# Fitting an antibody Fv to a phage tail assembly protein

A binder at this site faces a mixed chemical problem: arginines and a glutamate, which are costly to bury without partners, lie close to nonpolar helical surface and a short loop. The target is a phage tail assembly protein from Nitrobacteraceae, possibly just one domain of it. All structures and outcomes here are computed, so changes in binding are predictions rather than measurements.

Target: MTGPVMEVQLTQPVNIDGVAYDKLAVASLDAIARFNTAGPERVLLSMSRVFGVPRRVIRHLTNEDTQRAGDLIVQFLNDAARASRQFEI

Starting Fv: VH: EVQLQQSGAEIVRSGASVKLSCAASGFTITDLDIHWVKQRPEQGLEWIGWILLSDDEIAYAPKFQGKATMTADTSSNTAYLQLSRLTSEDTAVYFCNGNKYTGDRIIKNYWGQGTTLTVSS VL: DVLMTQTPLSLPVSLGDQASISCRSSQSLLNSIFLLSVEWYLQKPGQSPKLLIYKVSNRFSGVPDRFSGSGSGTDFTLKISRVEAEDLGVYYCFQTGQSPRTFGGGTKLEIK

In silico complex, binder last:
């Protein structure tokens, strides 16, 4: 283990179009860097891009699993903000 | 001053289609998340769907899937709502609404004045 | 669909009164920083709805500070500390946490 946590195990797996999703793994670090928080619709799109899954998968997550997926993304964003603040002084 | 100007009232026969318009003034509609809302007397407000022009994304409430078609014409700066196979249940006031966010803050929230649609038999 | 149940349906007040309007969702709404959950609108007679509160408690620009929103999970409240004549009309809650987005049934704020 040489980096940050890159996966969220789903407590309730999602089955969409015959495909089962039991975890969400980060598929694009660029999508995290470009995460768009401008409203609920763009949050949904950004999460889909981060994890490389259809939007319907994100839409069908339980509230708990959505929070856990969001917490992973927030961790990356906070780490970037922390690094940026090191240069403000 | 009205920043979203909707088309005038319509009386249309049952079974026909109608196309309602929502023209933006003073800004480009691609800057906004466009929503459509239906209001029937005594029944309150219903969300029809959204169109996100900058992202090329559309979503409809299930009740309006197949009934409503949202489009836009960026050259005329106008959003449209088309309603098909009209029935008396489609008699309502239809509003367009435009939102702009910076981060998770809403910085613009515009409503058109509403278009009254009456479906006659 | 998330059902939003508003109470009361009608709220008679005197000018200067405090007013409190409740909205309950049929499912817990997501309150993460990525998913906005509840907005409040006022529709005055003959007008379009106007945004008052978004993201549960944020006042939209130009909305007087006598309006406040609060809540979490399934229970959300709009309060008006001193009702003015211009506050009369129908108030709607609106959830944005799940698709389709859904309105509450409305609360008519009116003079006793």
């Amino acid at each position: 283990m040489t980096g940050p946590v890159m996966e969220v195990q789903l407590t309730q797996p999602v089955n969409i179009d015959g495909v089962a999703y039991d975890k969400l793994a980060v598929a694009s670090l660029d999508a995290i860097a470009r995460f768009n928080t401008a409203g609920p619709e763009r949050v949904l799109l950004s999460m889909s891009r981060v994890f490389g899954v259809p939007r319907r998968v994100i839409r069908h997550l339980t509230n708990e699993d959505t929070q856990r997926a969001g917490d992973l993304i927030v961790q990356f964003l906070n780490d970037a903000a922390r690094a940026s603040r090191q240069f403000e002084i | 001053e009205v920043q979203l100007q909707q088309s005038g009232a319509e009386i249309v026969r049952s079974g026909a289609s109608v196309k309602l318009s929502c023209a933006a003034s003073g800004f480009t509609i691609t800057d906004l998340d466009i929503h459509w809302v239906k209001q029937r007397p005594e029944q309150g407000l219903e969300w029809i769907g959204w169109i996100l022009l900058s992202d090329d994304e559309i979503a409809y409430a299930p009740k309006f899937q197949g009934k409503a078609t949202m489009t836009a014409d960026t050259s005329s700066n106008t959003a449209y709502l088309q309603l098909s196979r009209l029935t008396s249940e489609d008699t309502a006031v239809y509003f367009c609404n435009g939102n702009k966010y910076t981060g998770d803050r809403i910085i613009k929230n515009y409503w058109g004045q509403g278009t009254t649609l009456t479906v006659s038999s | 669909d998330v059902l939003m149940t508003q109470t009361p349906l009608s709220l008679p007040v005197s000018l200067g009164d405090q007013a409190s309007i409740s909205c309950r969702s049929s499912q817990s709404l997501l309150n993460s920083i990525f998913l906005l959950s509840v907005e409040w609108y006022l529709q005055k007679p003959g007008q379009s709805p106007k945004l008052l509160i978004y993201k549960v408690s944020n006042r939209f620009s130009g909305v007087p500070d006598r309006f406040s929103g609060s809540g979490s999970g399934t229970d959300f409240t709009l309060k008006i500390s001193r009702v003015e004549a211009e506050d009369l009309g129908v108030y709607y809650c609106f959830q944005t946490g799940q698709s389709p987005r859904t309105f509450g049934g409305g609360t008519k704020l009116e003079i006793k």

Numbering runs sequentially along each chain. Binder residues carry VH or VL, and unprefixed residues belong to the target. Initially, VH CDR-H1 and CDR-H2 meet Glu41, Arg42 and Arg55, while VL CDR-L1 covers the nonpolar patch around Val43 and Val74. Each round edits the template, the best design so far.

## Round 1: VH D33N + VL L35F

This pair is predicted to be damaging. In the template, VH Asp33 in CDR-H1 forms a salt bridge with Arg42, and VL Leu35 in CDR-L1 rests against Val43. The edits remove a charge and add bulk, but the variant has no reliable pose to show which matters.

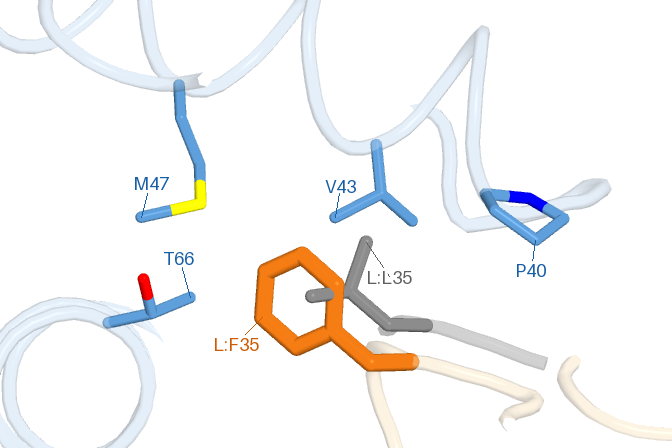
VL L35F near Pro40, Val43, Met47 and Thr66, with the old side chain gray, the new one orange and target residues blue. Here and below, any dashes link polar atoms that lie close in one sampled model; only those that persist from model to model count as bonds in the text.

## Round 2: VH Y101P + VL F34I + VL R101P

The variant scores below the template. VH Tyr101 in CDR-H3 normally lies against Ala38 and Gly39, VL Phe34 in CDR-L1 spans Phe35, Thr37, Val43, Gly70 and Val74, and VL Arg101 in CDR-L3 pairs with Glu41. Losing these rings and this charge could be costly, though the new contacts cannot be placed confidently.

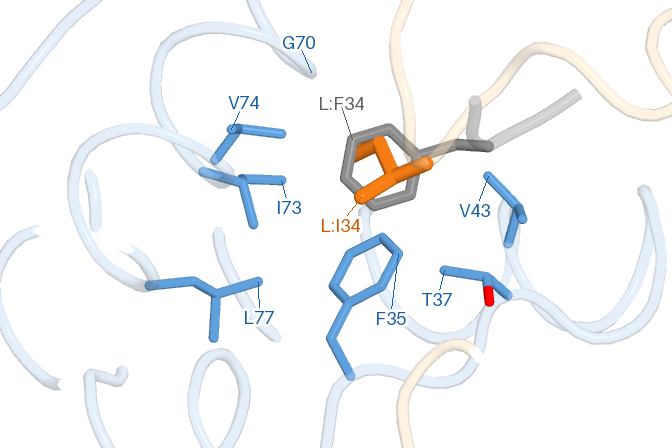
VL F34I beside Phe35, Val43, Ile73 and Val74.

## Round 3: VH D104N + VL F34P

These edits are expected to reduce affinity. VH Asp104 in CDR-H3 only grazes Thr37, so suspicion falls on VL Pro34, which lacks the ring's reach and restricts the backbone. That remains an inference, as the binding mode is uncertain.

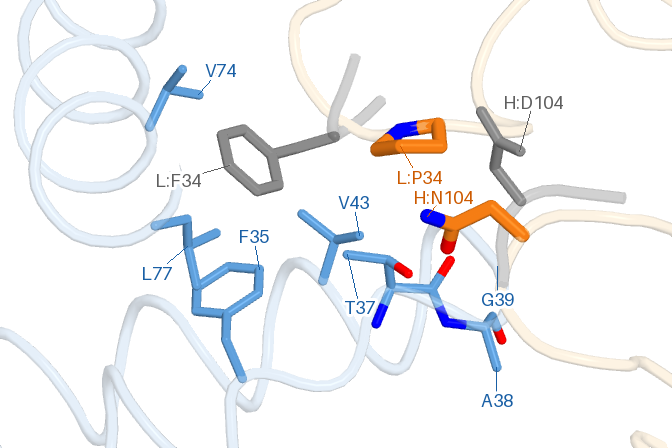
VL F34P and VH D104N overlaid on the earlier pose, near Phe35, Thr37 and Val74.

## Round 4: VH S54E + VH Y101S + VL R101N

The predicted effect is negative. VH Ser54 in CDR-H2 hydrogen-bonds to Arg42, and glutamate looks a reasonable partner too. The other edits, however, remove the ring over Ala38 and Gly39 and the charge facing Glu41. No dependable pose separates these effects.

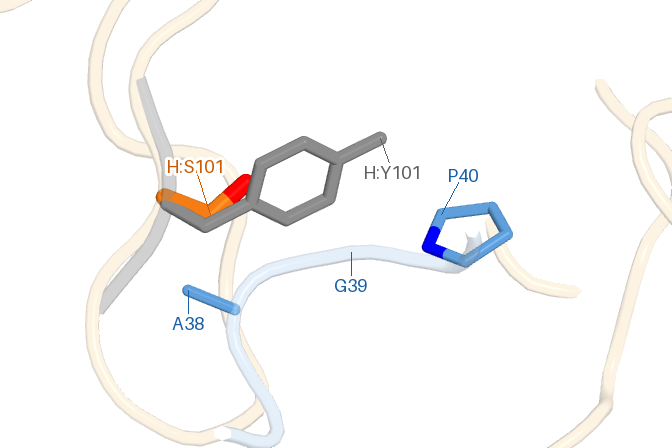
VH Y101S overlaid on the earlier pose, beside Ala38, Gly39 and Pro40.

## Round 5: VH D33S + VH S54K + VL L35I

Together these are predicted to be damaging. Arg42 loses its acidic partner at VH 33 and is offered a potentially repulsive lysine at VH 54, while the side chain on Val43 changes its branching. The electrostatics look unfavorable, but the geometry is unresolved.

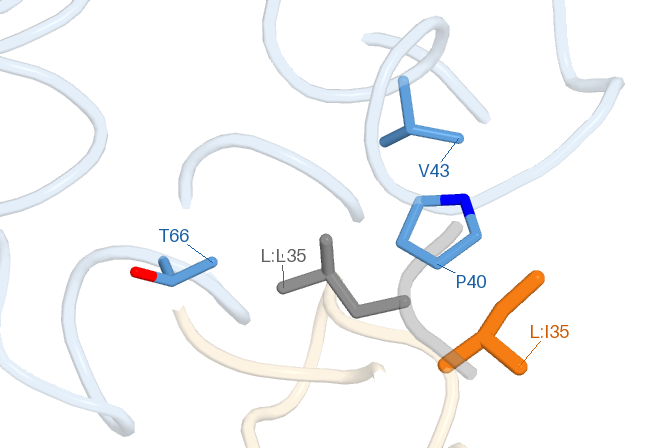
VL L35I overlaid on the earlier pose, near Pro40, Val43 and Thr66.

## Round 6: VH D55G + VL S32H

This pair scores below the template. VH Asp55 in CDR-H2 lies against Arg42 and forms a salt bridge with it, whereas VL Ser32 in CDR-L1 has no consistent contact. The missing carboxylate is the likelier cause, although no trustworthy model confirms it.

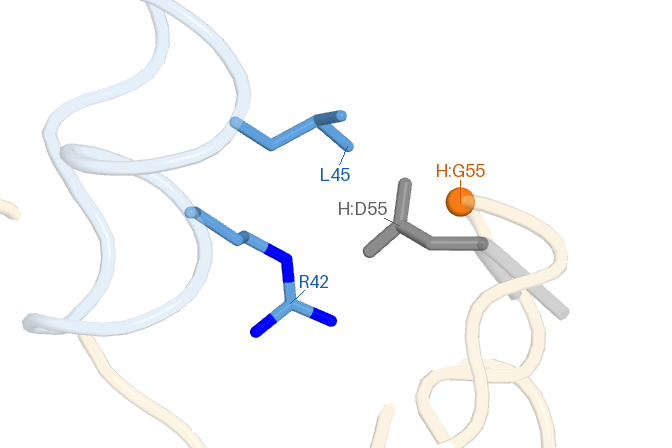
VH D55G beside Arg42 and Leu45.

## Round 7: VH E57L + VH R105L + VL L35I

The combination is expected to reduce affinity. VH Glu57 in CDR-H2 both leans on Leu45 and pairs with Arg55, and leucine could do only the first job. VH Arg105 in CDR-H3 has no lasting contact to lose. With the pose uncertain, VL Ile35 may also contribute.

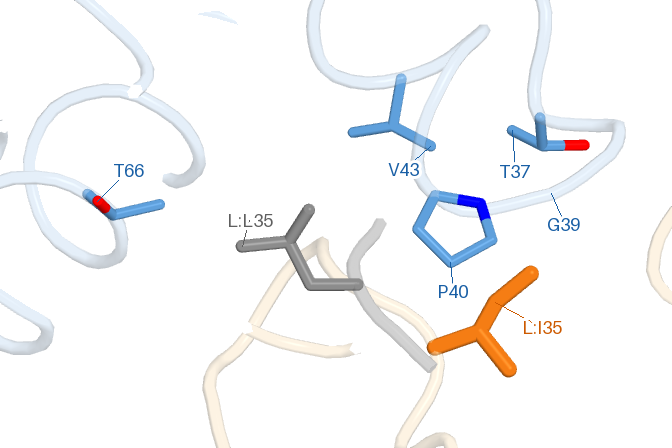
VL L35I near Pro40, Val43 and Thr66.

## Round 8: VH Y101L + VL I33V

Here the predicted effect is negative. VL Ile33 in CDR-L1 just brushes Val74, so trimming it removes little direct contact. VH Leu101 may cover Ala38 and Gly39 less well than a flat ring, but the variant cannot be positioned reliably.

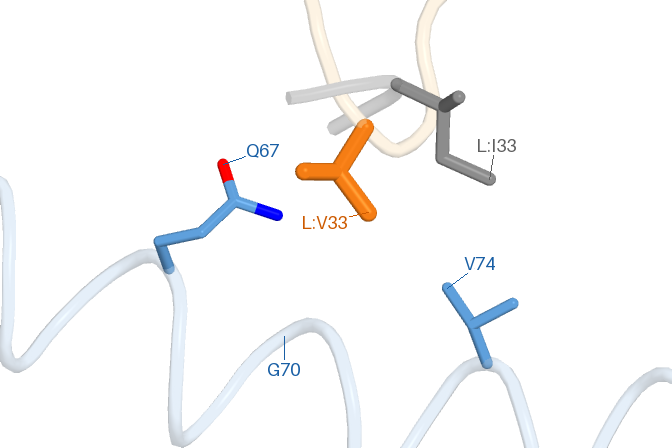
VL I33V near Gln67, Gly70 and Val74.

## Round 9: VH Y101K + VL F34Y

These edits are predicted to be damaging. One replaces the ring on the target loop with a flexible cation; the other adds a hydroxyl to the ring on the nonpolar patch. Either could carry a desolvation cost. No convincing pose emerges, and the starting design remains the template.

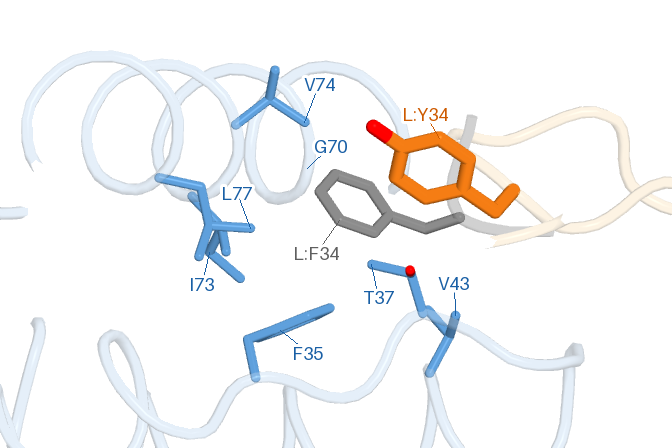
VL F34Y beside Phe35, Val43, Ile73 and Val74.

## Round 10: VH L53P + VH D55E + VL R101Y

This set is expected to enhance affinity. VH Glu55 keeps the Arg42 salt bridge and, a methylene longer, also reaches Arg49 and lies against Leu45. VL Tyr101 exchanges the salt bridge to Glu41 for a hydrogen bond and packing. VH 53 in CDR-H2 stays clear of the target.

Elsewhere, the VH Ile58 backbone bonds to Arg55 and VL Thr96 meets Pro40, while VH Trp50 loses its hydrogen bond to Glu41 and VL Leu30 leaves Asn63. The longer acid is an attractive explanation, but it is not isolated. All three edits enter the template.

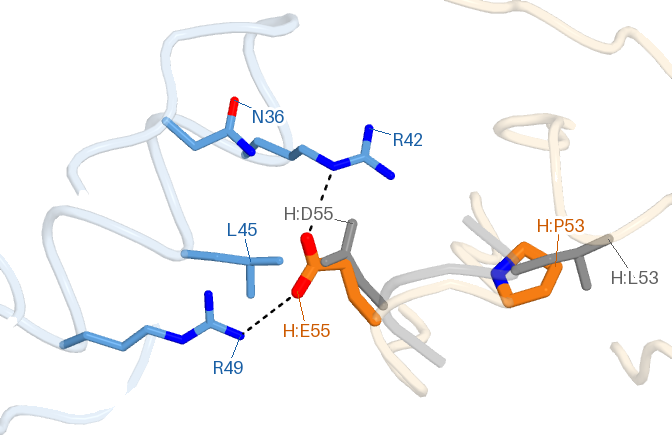
VH D55E and VH L53P near Arg42, Leu45 and Arg49.

## Round 11: VH L52M + VL F34L + VL T96P

The variant scores below the new template. VH Met52 in CDR-H2 preserves packing on Glu41 and Arg42, but the pose shifts. VL Leu34 sits on Val43 and Thr66, abandoning the patch around Phe35, Ile73 and Val74, and VL Pro96 in CDR-L3 leaves Pro40. Backbone bonds to Arg55 and Asn63 disappear, and a new salt bridge from VH Glu57 to Arg49 apparently cannot compensate.

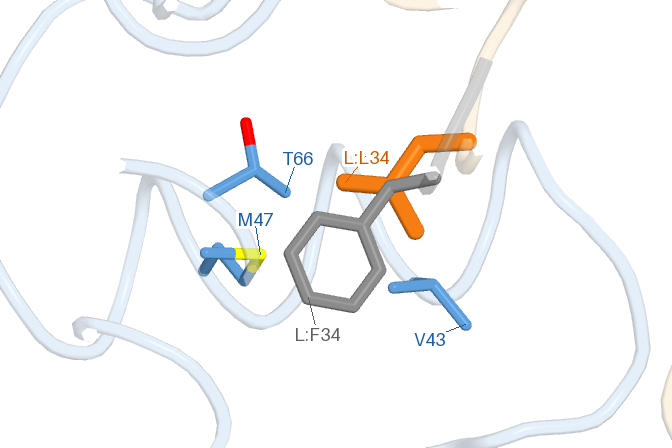
VL F34L near Val43, Met47 and Thr66, with the old binder overlaid on the new pose.

## Round 12: VH W50N + VL N31W + VL T96F

The predicted effect is strongly negative. In the template, VH Trp50 in CDR-H2 packs against Glu41, VL Asn31 in CDR-L1 against Thr66, and VL Thr96 against Pro40. Removing a large ring from VH while adding rings to VL may spoil the fit, though no credible pose shows how.

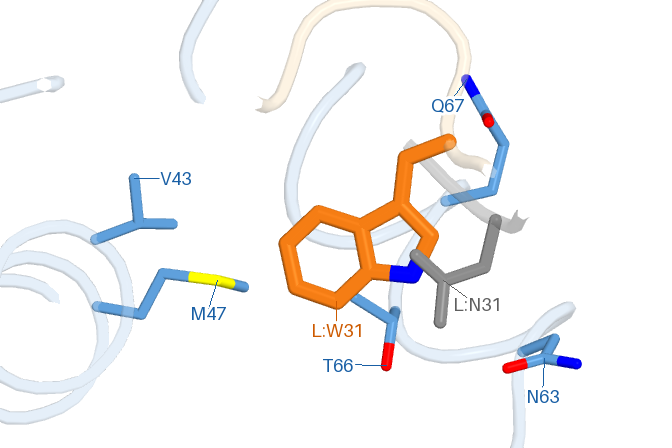
VL N31W overlaid on the earlier pose, near Asn63, Thr66 and Gln67.

## Round 13: VH D33N + VL S28N + VL Q98G

This combination is predicted to be advantageous. VH Asp33 pairs with Arg42 but also sits near the like charge of Glu41. Neutral asparagine hydrogen-bonds to and packs against both, and bonds to the Ala38 backbone, plausibly relieving repulsion. The same edit appears in round 1 with a different partner and template, so context seems to matter.

VL Asn28 in CDR-L1 keeps only the backbone bond to Asn63, and VL Gly98 in CDR-L3 gives up a marginal contact there. VH His35 now packs on Glu41, while VL Tyr101 lets go of it. The three edits are carried forward.

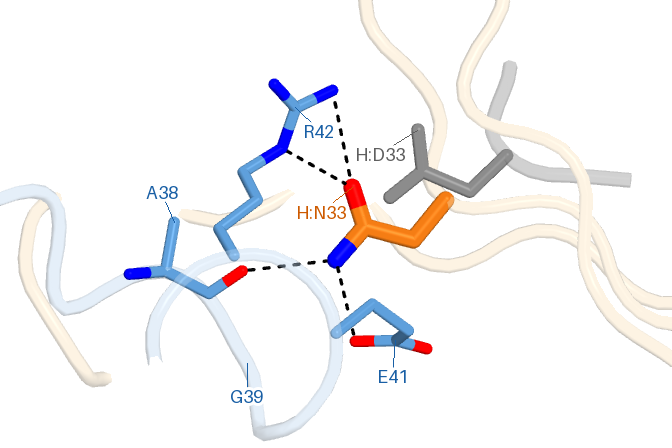
VH D33N beside Ala38, Gly39, Glu41 and Arg42.

## Round 14: VL L35S + VL S99G

The pair scores above the template. VL Ser35 relinquishes Val43, and VL Gly99 in CDR-L3 replaces packing on Arg59 with a backbone hydrogen bond. VL Thr96 also bonds to Arg59 through its backbone, VL Leu36 settles on Pro40, and VL Tyr101 regains its bond to Glu41. Packing of VH Asn33 on Glu41 and VL Phe34 on Thr37 is lost. Smaller side chains may let the loops seat better, and both edits are kept.

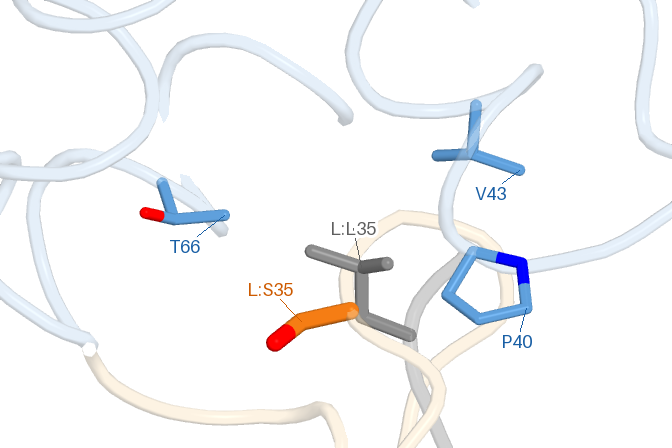
VL L35S near Pro40, Val43 and Thr66.

## Round 15: VH T30D + VL T96W + VL G99V

These edits are expected to reduce affinity sharply. VL Trp96 still touches Pro40, but neither it nor VL Val99 keeps the backbone bond to Arg59. VH 30, previously just grazing Arg42, now bonds to it through the backbone, as do its CDR-H1 neighbors. Meanwhile VH His35 loses Glu41 and VH Asn33 loses Ala38. Bulk in CDR-L3 may be displacing the binder.

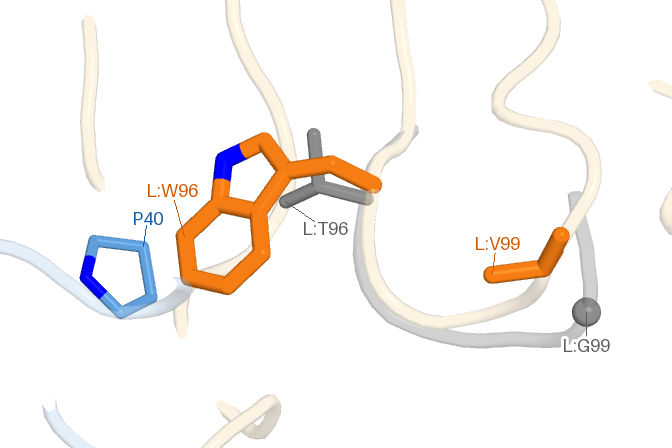
VL T96W and VL G99V near Pro40, with the old binder overlaid on the new pose.

## Round 16: VH I58H + VH G103T + VL N28L

The variant scores far below the template. Yet VH His58 in CDR-H2 and VL Leu28 retain their backbone bonds to Arg55 and Asn63, and VH Thr103 in CDR-H3, like the glycine, only skims the target loop. Packing is lost at Glu41, Arg55 and Thr37, with new contacts at Pro40 and Gln67. These changes do not readily explain so large a drop.

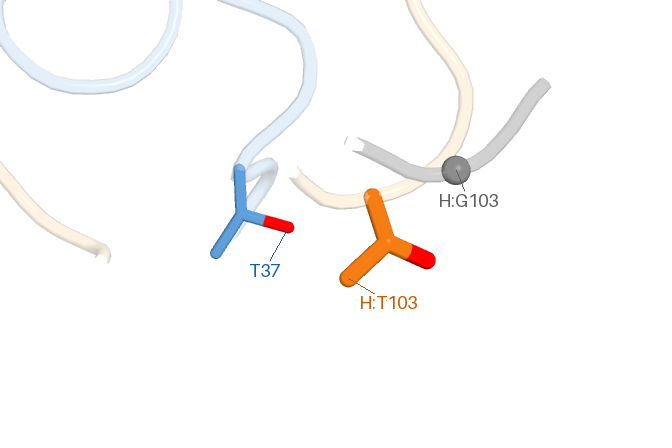
VH G103T near Thr37, with the old binder overlaid on the new pose.

## Round 17: VH Y101H + VL G98V + VL Y101G

This set is predicted to be severely damaging. VH His101 still covers Ala38 and Gly39, and VL Val98 finds new packing on Val43, Leu44 and Ile58. VL Gly101, however, offers Glu41 neither ring nor hydroxyl, and VH Asn33 loses its bond to Ala38. The added nonpolar contact seems a poor exchange for these polar partners.

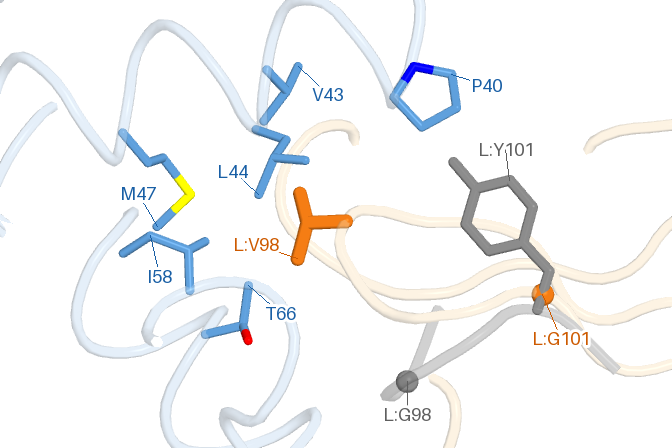
VL G98V and VL Y101G near Val43, Leu44 and Ile58, with the old binder overlaid on the new pose.

## What this target wants from a binder

The best design comes from round 14 and carries VH D33N + L53P + D55E and VL S28N + L35S + Q98G + S99G + R101Y. It scores far above the start, with moderate confidence in its predicted interface.

Final Fv: VH: EVQLQQSGAEIVRSGASVKLSCAASGFTITDLNIHWVKQRPEQGLEWIGWILPSEDEIAYAPKFQGKATMTADTSSNTAYLQLSRLTSEDTAVYFCNGNKYTGDRIIKNYWGQGTTLTVSS VL: DVLMTQTPLSLPVSLGDQASISCRSSQNLLNSIFSLSVEWYLQKPGQSPKLLIYKVSNRFSGVPDRFSGSGSGTDFTLKISRVEAEDLGVYYCFQTGGGPYTFGGGTKLEIK

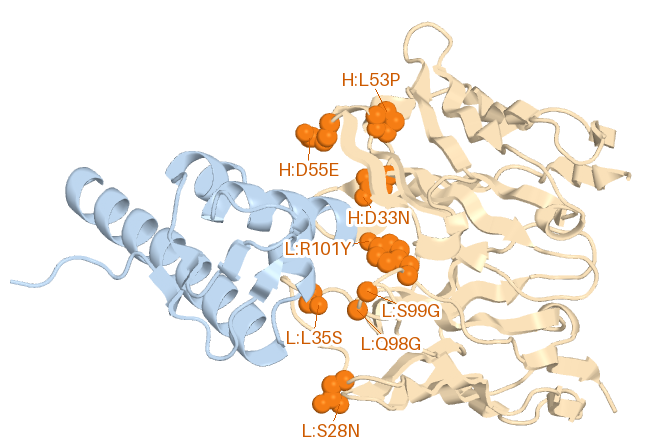
The final complex, with the target pale blue, the binder pale orange and side chains that differ from the start as orange spheres.

Because edits always come in groups, individual preferences are inferences. The predictions favor long acids at VH 55 and 57, reaching Arg42, Arg49 and Arg55 while lying along Leu45. Around Glu41 they favor neutral hydrogen-bonding groups, namely VH Asn33, VH His35 and VL Tyr101, supported by packing from VH Trp50 and VH Leu52. They also favor keeping VL Phe34 on the nonpolar patch and VH Tyr101 over Ala38 and Gly39, since every variant replacing either scores lower.

Small side chains are favored at VL 35, 96, 98 and 99, where compact loops appear to allow backbone bonds to Arg59. The changes to avoid, on these predictions, are adding bulk at those positions, stripping the acids from CDR-H2, and trading Glu41's partners for nonpolar contact elsewhere.